Designing a binder against the helix and strand face of a bacterial dehydratase

The most distinctive feature of this site is a phenylalanine on an exposed helix of the target, a greasy aromatic ring with acidic residues for neighbors. The target is 4a-hydroxytetrahydrobiopterin dehydratase from Candidatus Saccharibacteria, and the binder is a 64-residue miniprotein. Nothing was measured in a lab: structures and outcomes alike were computed, each effect being called from a structure prediction model's score for the interface. Mutations were tried on the best design so far, the reference, which was replaced only when a new design was predicted to be better.

Target sequence: MADEPTRYEALAGDALKTAVASLNVGWSALPGRGLVRVVETPGFDEGFDLVGKIVQAARRHNHHPEITLRYGEVEIALTTHEAGGITDADVRLARELDGLIAGSLADQS
Starting binder sequence: HKKAVEIIIPLDGDAIPIEIKPMEDREPSEEEQEEARRGLIKFARQFGLNVEEALRQLEEAFNA

Co-folded model of the target and the binder:
């Protein structure tokens, strides 16, 4: 295991493009916002359920999304403020959220 | 001016901010507002939040 301190650096250029391409097509890298995804839900009940799962995942990662809940959608924004942009930590959480969202949608089908 | 419910989930020395907002381009229906109240109560209980305070914020967010 590496003994060097872990340091988050903002992804840029091809590294950022590659990271975003590895995620669900619903994620966009938006300047000033970070990784942003809007998930459609049937209504507030399903939205709150999804937000609860997102919060539990965020706790496991010790990495904190901004979450906005509206009727019929949940918006998730991930960024690393100390790095001033999108880092591997953001991508790692986004990947777990892709699994959670896919699981929720499959259960509704 | 539209308002939002701001919920902060406490962690060990940190927090997760959550906003619950009306639609940006339309007003929520009465059915949507009732559904939001029901969902908020369930969510607040799940995370040990103050249900009455959260509902007060929600009512303010829905009132013009």
């Amino acid at each position: 295991m590496a003994d060097e301190p872990t340091r988050y650096e903002a992804l840029a250029g091809d590294a950022l493009k590659t990271a975003v391409a590895s995620l669900n097509v619903g994620w966009s890298a938006l300047p000033g916002r970070g990784l942003v995804r809007v998930v459609e839900t049937p209504g507030f009940d399903e939205g709150f359920d999804l937000v609860g799962k997102i919060v539990q995942a965020a706790r496991r990662h010790n990495h904190h999304p901004e979450i906005t809940l509206r009727y019929g959608e949940v918006e998730i924004a991930l960024t690393t403020h100390e790095a001033g942009g999108i880092t591997d930590a953001d991508v790692r959480l986004a990947r777990e959220l892709d699994g959670l969202i896919a699981g929720s949608l499959a259960d509704q089908s | 001016h539209k308002k939002a419910v701001e919920i902060i989930i406490p962690l060990d020395g940190d927090a997760i901010p959550i906003e619950i907002k009306p639609m940006e381009d339309r007003e929520p229906s009465e059915e949507e507002q009732e559904e939001a109240r029901r969902g908020l109560i369930k969510f607040a209980r799940q995370f040990g939040l103050n249900v009455e305070e959260a509902l007060r914020q929600l009512e303010e967010a829905f009132n013009a």

That phenylalanine is F48 of the target. In the starting model, binder residues I20, L40 and F43 surrounded it. Nearby, binder R38 and K42 formed salt bridges with target D45 and D49, and the binder's second strand paired with the target strand containing I67 and L69.

The first design combined I to V at position 16 with E to L at position 19. Predicted binding affinity turned out unchanged. I16, in a binder loop, had rested on target V55 and H64, while E19, in the second strand, had paired through its backbone with I67 and L69. Neither replacement kept a steady contact, and the contacts do not explain why the prediction held.

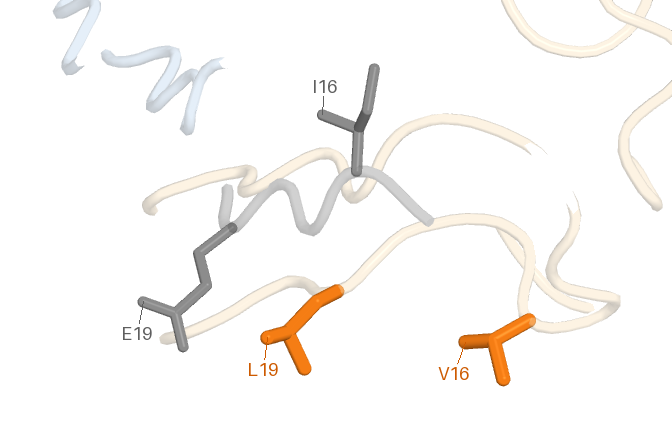
Close-up of I to V at position 16 and E to L at position 19, old side chains gray and new ones orange, with no target residue close enough to be drawn. Dashes in these pictures mark polar contacts in a single prediction; a bond that most other predictions lack is treated as absent in the text.

Next came Q to K at position 46, on the binder's helix, and the predicted affinity was flat. Q46 had only brushed target Q56, and K46 did the same. A residue this peripheral probably has little influence, even when it gains a charge.

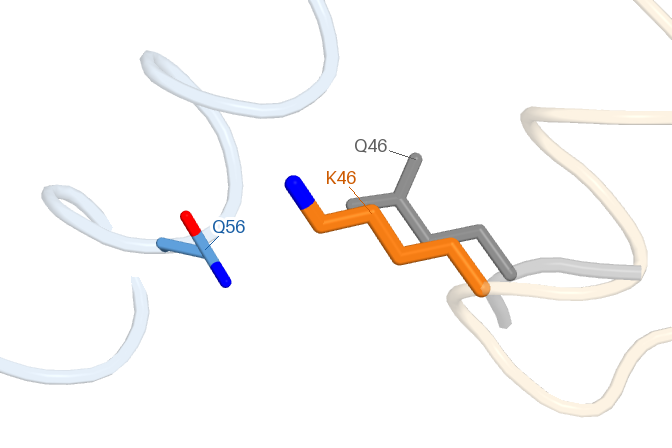
Close-up of Q to K at position 46, with target residue Q56.

Following Q to T at position 46, the modelled complex showed unchanged binding. The shorter threonine lost even the glancing contact with target Q56, which again suggests that the original glutamine contributed little.

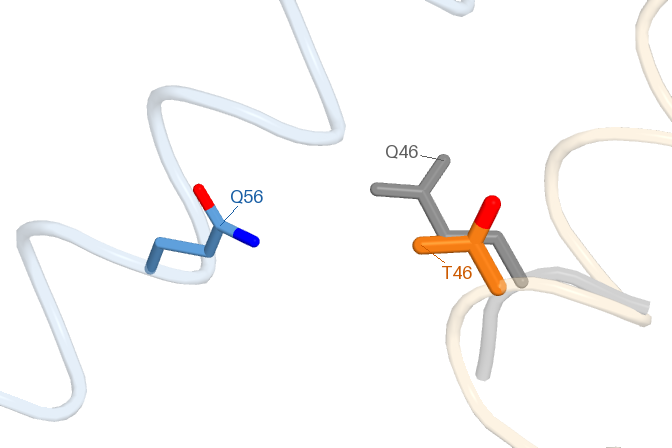
Close-up of Q to T at position 46, with target residue Q56.

The short version for I to L at position 16 plus F to V at position 43: likely worse binding, by prediction. L16 kept V55 and H64 of the target and added P65. On the helix, F43 had covered target F48, V51 and G52, but V43 reached only F48. The smaller side chain may have left a gap, though the two mutations were not separated.

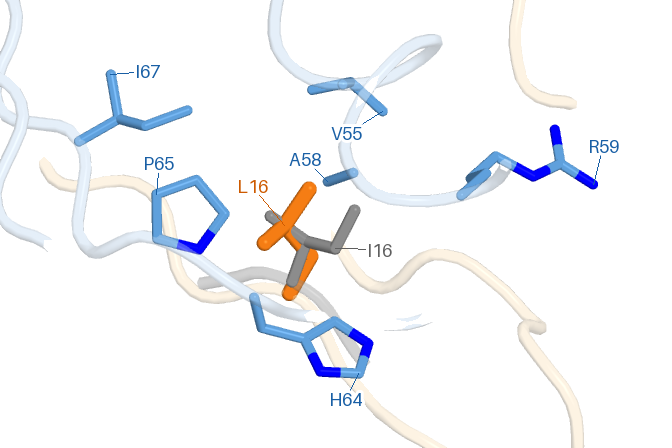
Close-up of I to L at position 16, with target residues V55, A58, R59, H64, P65 and I67.

The design with P to I at position 10 and F to W at position 43 was predicted to be affinity-preserving. P10, in a loop, had grazed target R59, and I10 held no steady contact. W43 stayed on target F48 and V51, exchanged G52 for L69, and its side chain hydrogen-bonded to the backbone of F48. Another large aromatic plausibly fills much the same space.

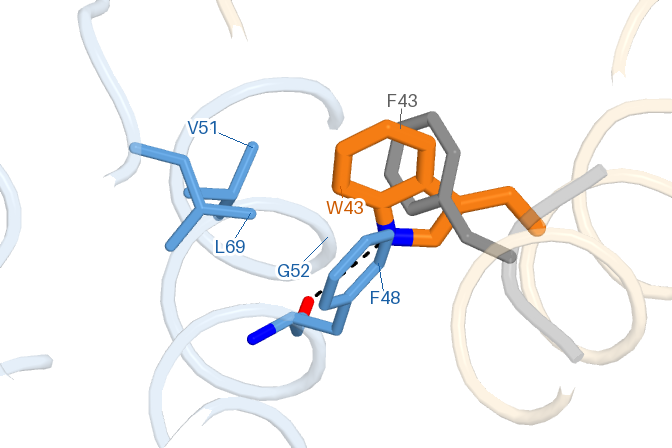
Close-up of F to W at position 43, with target residues F48, V51, G52 and L69.

With L to W at position 11 and F to Q at position 47, predicted affinity turned out unchanged. W11, in the loop, kept target R59 and H64 and added N62. Q47, on the helix, merely skimmed G52, V55 and R59, where F47 had sat firmly. The larger W11 surface might have offset that loss, but the pair cannot be untangled.

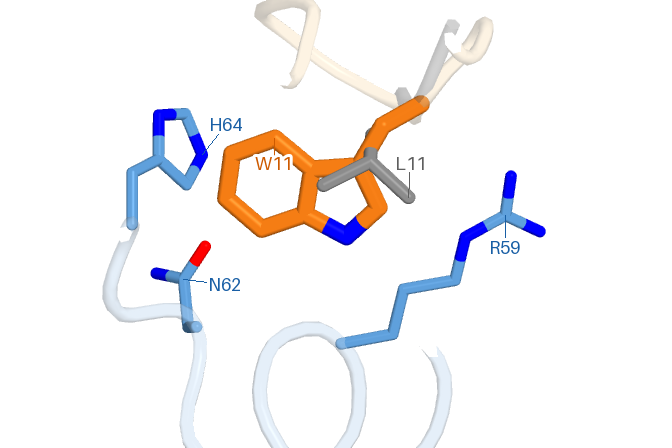
Close-up of L to W at position 11, with target residues R59, N62 and H64.

A to E at position 36 was paired with Q to H at position 46, both on the helix, and the predicted affinity was again flat. E36 still rested on target F44, as A36 had. H46 gained a hydrogen bond to Q56, while E35 of the binder lost its packing against D45. One new polar contact at the edge apparently counted for little.

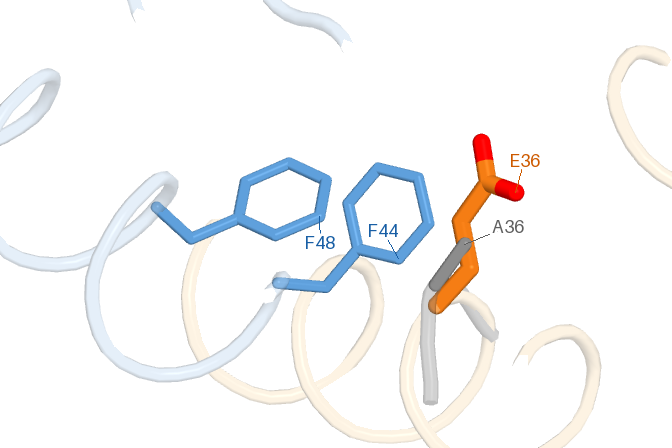
Close-up of A to E at position 36, with target residues F44 and F48.

Following E to D at position 24 and L to M at position 40, the modelled complex showed unchanged binding. D24, in a loop, formed a salt bridge with target R70, which E24 had only approached. On the helix, M40 covered F48 much as L40 had, as one might expect of two nonpolar side chains of similar size.

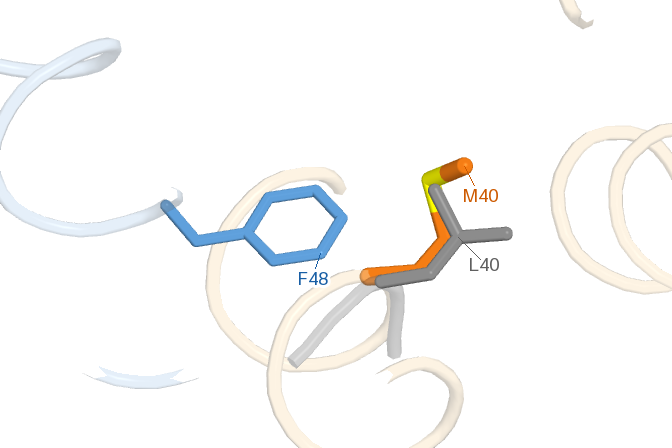
Close-up of L to M at position 40, with target residue F48.

The short version for A to L at position 15 plus I to E at position 18: likely worse binding, again a prediction. I18, in the second strand, had rested on target V51 and I67, but E18 held nothing steadily, nor did L15 in its loop. The binder shifted, and its E6 formed a salt bridge with target R70. A charged side chain probably suits a greasy patch poorly, although A15L may have contributed.

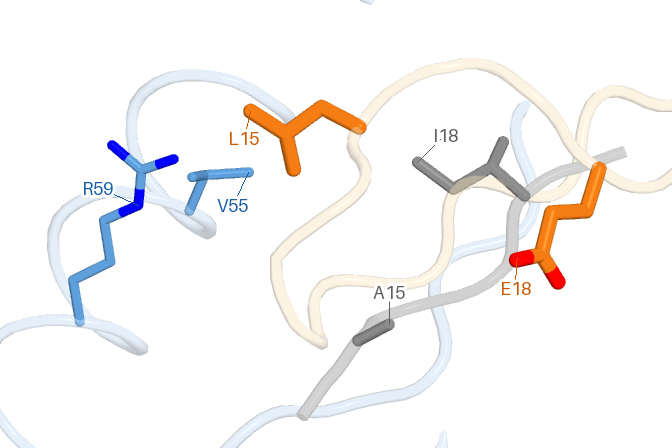
Close-up of I to E at position 18 and A to L at position 15, with target residues V55 and R59.

The design with E to Y at position 35 was predicted to be affinity-preserving. On the helix, the E35 side chain had hydrogen-bonded to the backbone of target F44 and D45, yet its negative charge lay close to acidic D45 and E46. Y35 kept only packing against D45. Relief from the like charges may have balanced the lost bonds.

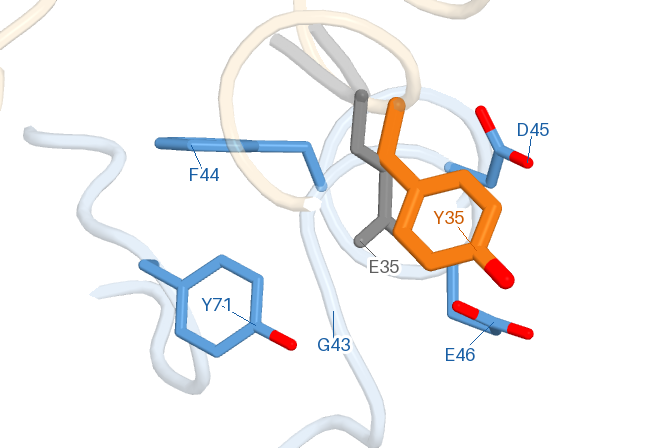
Close-up of E to Y at position 35, with target residues G43, F44, D45, E46 and Y71.

With L to Y at position 40, predicted affinity turned out unchanged. Y40 still covered target F48 from the helix, although I9 of the binder lost V55. An aromatic ring seems as acceptable against this phenylalanine as leucine.

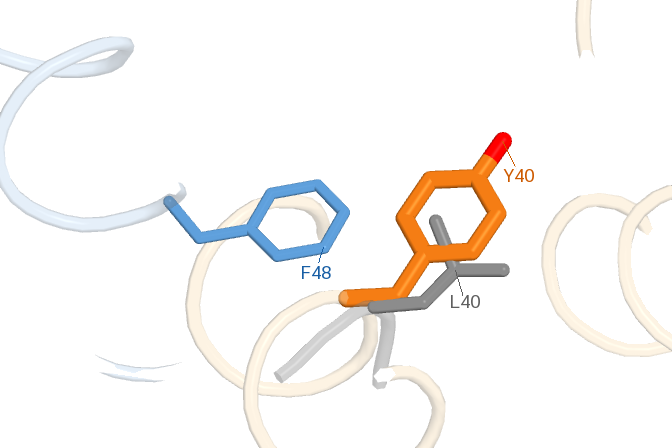
Close-up of L to Y at position 40, with target residue F48.

E to K at position 19 and E to K at position 32 were made together, and the predicted affinity was flat. K19 lost the steady backbone pairing with target I67 and L69 and only grazed that strand. K32, on the helix, stayed against Y71 as E32 had. The contacts give no clear reason why the lost pairing went unpunished.

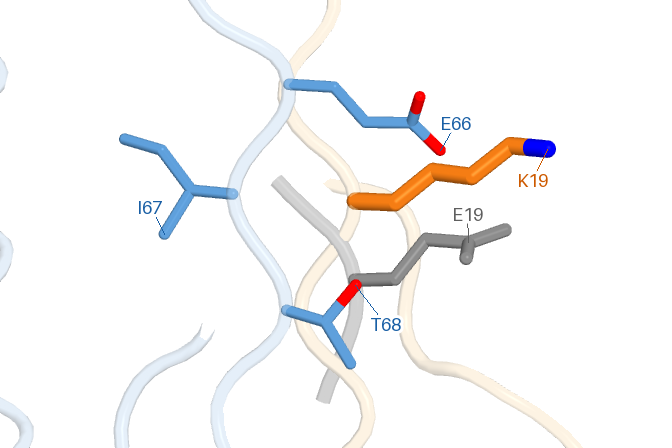
Close-up of E to K at position 19, with target residues E66, I67 and T68.

Following F to N at position 47, the modelled complex showed unchanged binding. The small polar N47 only brushed target V55 and R59, and the G52 contact vanished. Here the mutation stood alone, so the large aromatic at this helix position seemed dispensable in that pose.

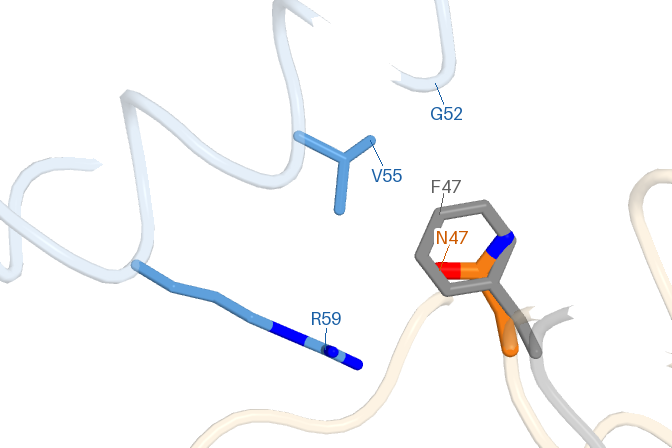
Close-up of F to N at position 47, with target residues G52, V55 and R59.

The short version for E to I at position 35 plus F to Y at position 43: likely worse binding, as predicted. I35 kept target F44 and D45 but could not make the side-chain hydrogen bonds of E35. Y43 retained F48, V51 and G52. Since Y35 had also lost those bonds without a predicted penalty, their absence alone is not a sufficient explanation, and the cause remains open.

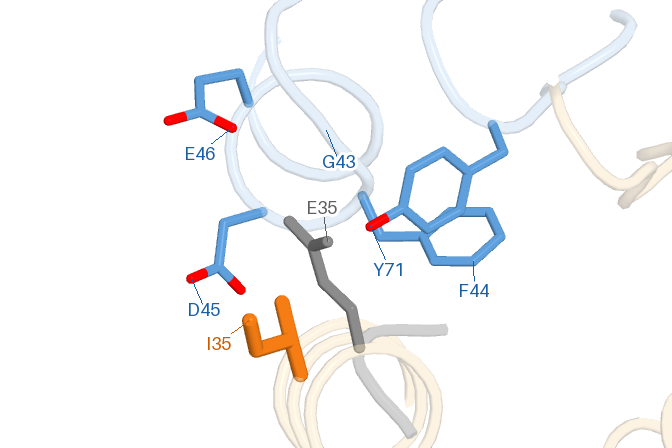
Close-up of E to I at position 35, with target residues G43, F44, D45, E46 and Y71.

The design with E to Y at position 19 and R to E at position 26 was predicted to be affinity-enhancing, and it became the new reference. Y19 kept the backbone pairing with target I67 and L69 and also covered E66 and T68. E26, in a loop, lost a slight contact with Y71. The broad tyrosine ring may have helped where leucine and lysine found no steady hold, but the share of R26E is unknown.

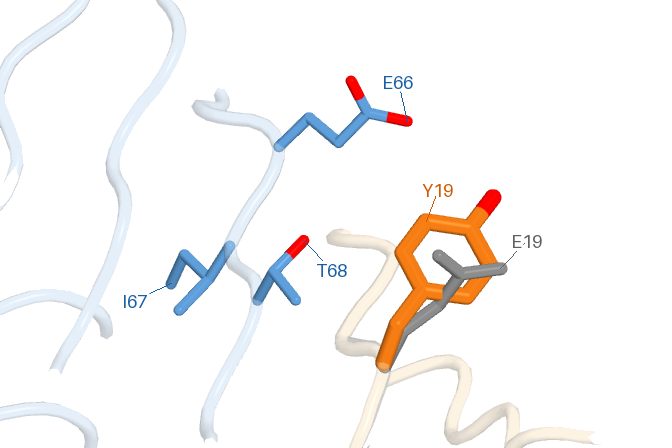
Close-up of E to Y at position 19, with target residues E66, I67 and T68.

On this reference, A to S at position 15 and I to W at position 16 left predicted affinity unchanged. W16 kept target V55, H64 and P65, added A58 and I67, and hydrogen-bonded through its side chain to the backbone of P65. Meanwhile, binder L11 lost R59 and D14 lost H64. Those losses may have cancelled the gains of the larger side chain.

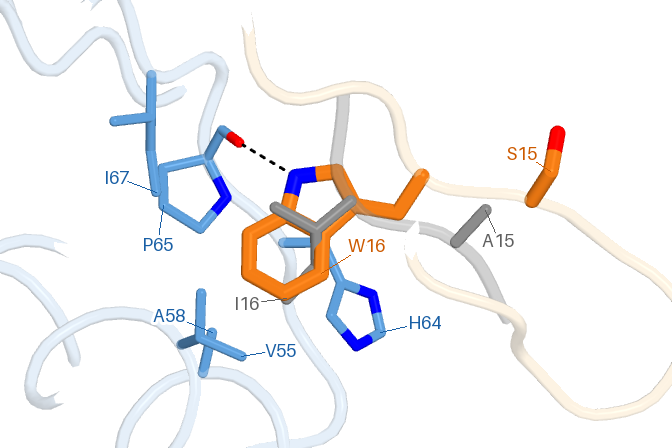
Close-up of I to W at position 16 and A to S at position 15, with target residues V55, A58, H64, P65 and I67.

For P to T at position 10, the predicted affinity was up, and by a large margin, so this design became the reference. P10 had touched nothing steadily, whereas T10 rested on target E66. The binder shifted, and E6 packed against T68 and R70 and formed a salt bridge with R70. That bridge had also appeared in the weaker I18E design, so it cannot be the whole story. A small polar side chain may simply suit the spot beside charged E66.

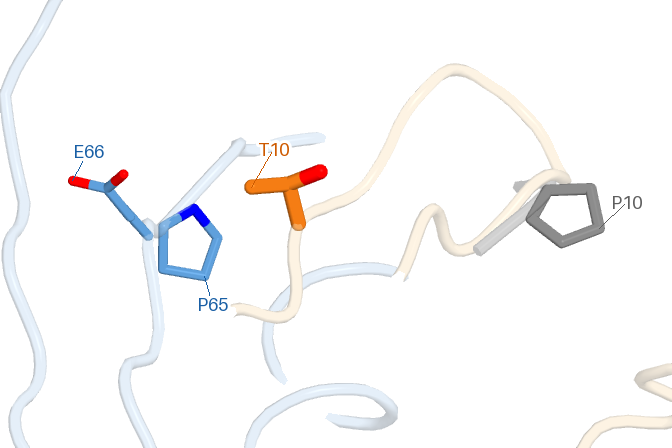
Close-up of P to T at position 10, with target residues P65 and E66.

Following G to A at position 39, the modelled complex showed impaired binding, and severely so; the reference stayed. G39 had lightly touched target D45 and F48 from the helix, while A39 pressed on F44 and F48. At the same time T10 lost E66, L11 lost A58 and F43 lost G52. Even one added methyl group was probably too much bulk here.

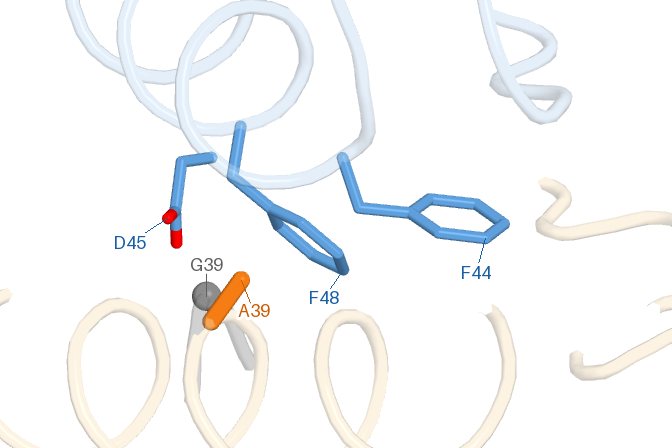
Close-up of G to A at position 39, with target residues F44, D45 and F48.

The best design overall was therefore the one carrying E19Y, R26E and P10T, predicted to be far better than the start. In its model the first strand, not the second, lines the target: I7 and I9 pair through their backbones with L69 and I67. Y19 no longer has a steady contact there, so its benefit belonged to the earlier pose.

Final binder sequence: HKKAVEIIITLDGDAIPIYIKPMEDEEPSEEEQEEARRGLIKFARQFGLNVEEALRQLEEAFNA

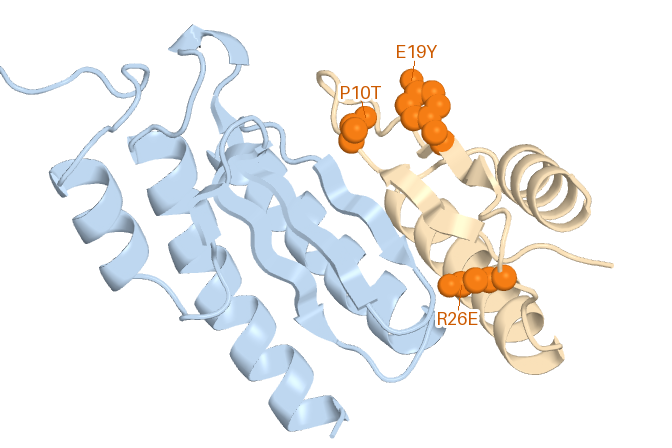
The whole final complex, target pale blue and binder pale orange, with the side chains that differ from the start shown as orange spheres.

What the predictions favor is a greasy helix face flanked by charge. Position 43 should hold a large aromatic over target F48, V51, G52 and V55: phenylalanine is the safest choice and tryptophan was tolerated, while valine and tyrosine appeared only in weaker double mutants. Position 40 needs a sizeable side chain on F48, and leucine, methionine and tyrosine all served. Position 39 should stay glycine, because added bulk was heavily penalized. R38 and K42 suit acidic D45 and D49, though neither was tested by mutation. On the strand side, the final pose favors isoleucines at 7 and 9, an acid at 6 facing R70, and threonine at 10 beside E66. Position 46 matters little, and position 47 tolerated polar residues, at least in the earlier pose. Avoid a charge where a strand meets V51 and I67, with the caution that I18E was tested only alongside A15L. Finally, a contact gained is not affinity gained: several new hydrogen bonds and salt bridges left the prediction where it was.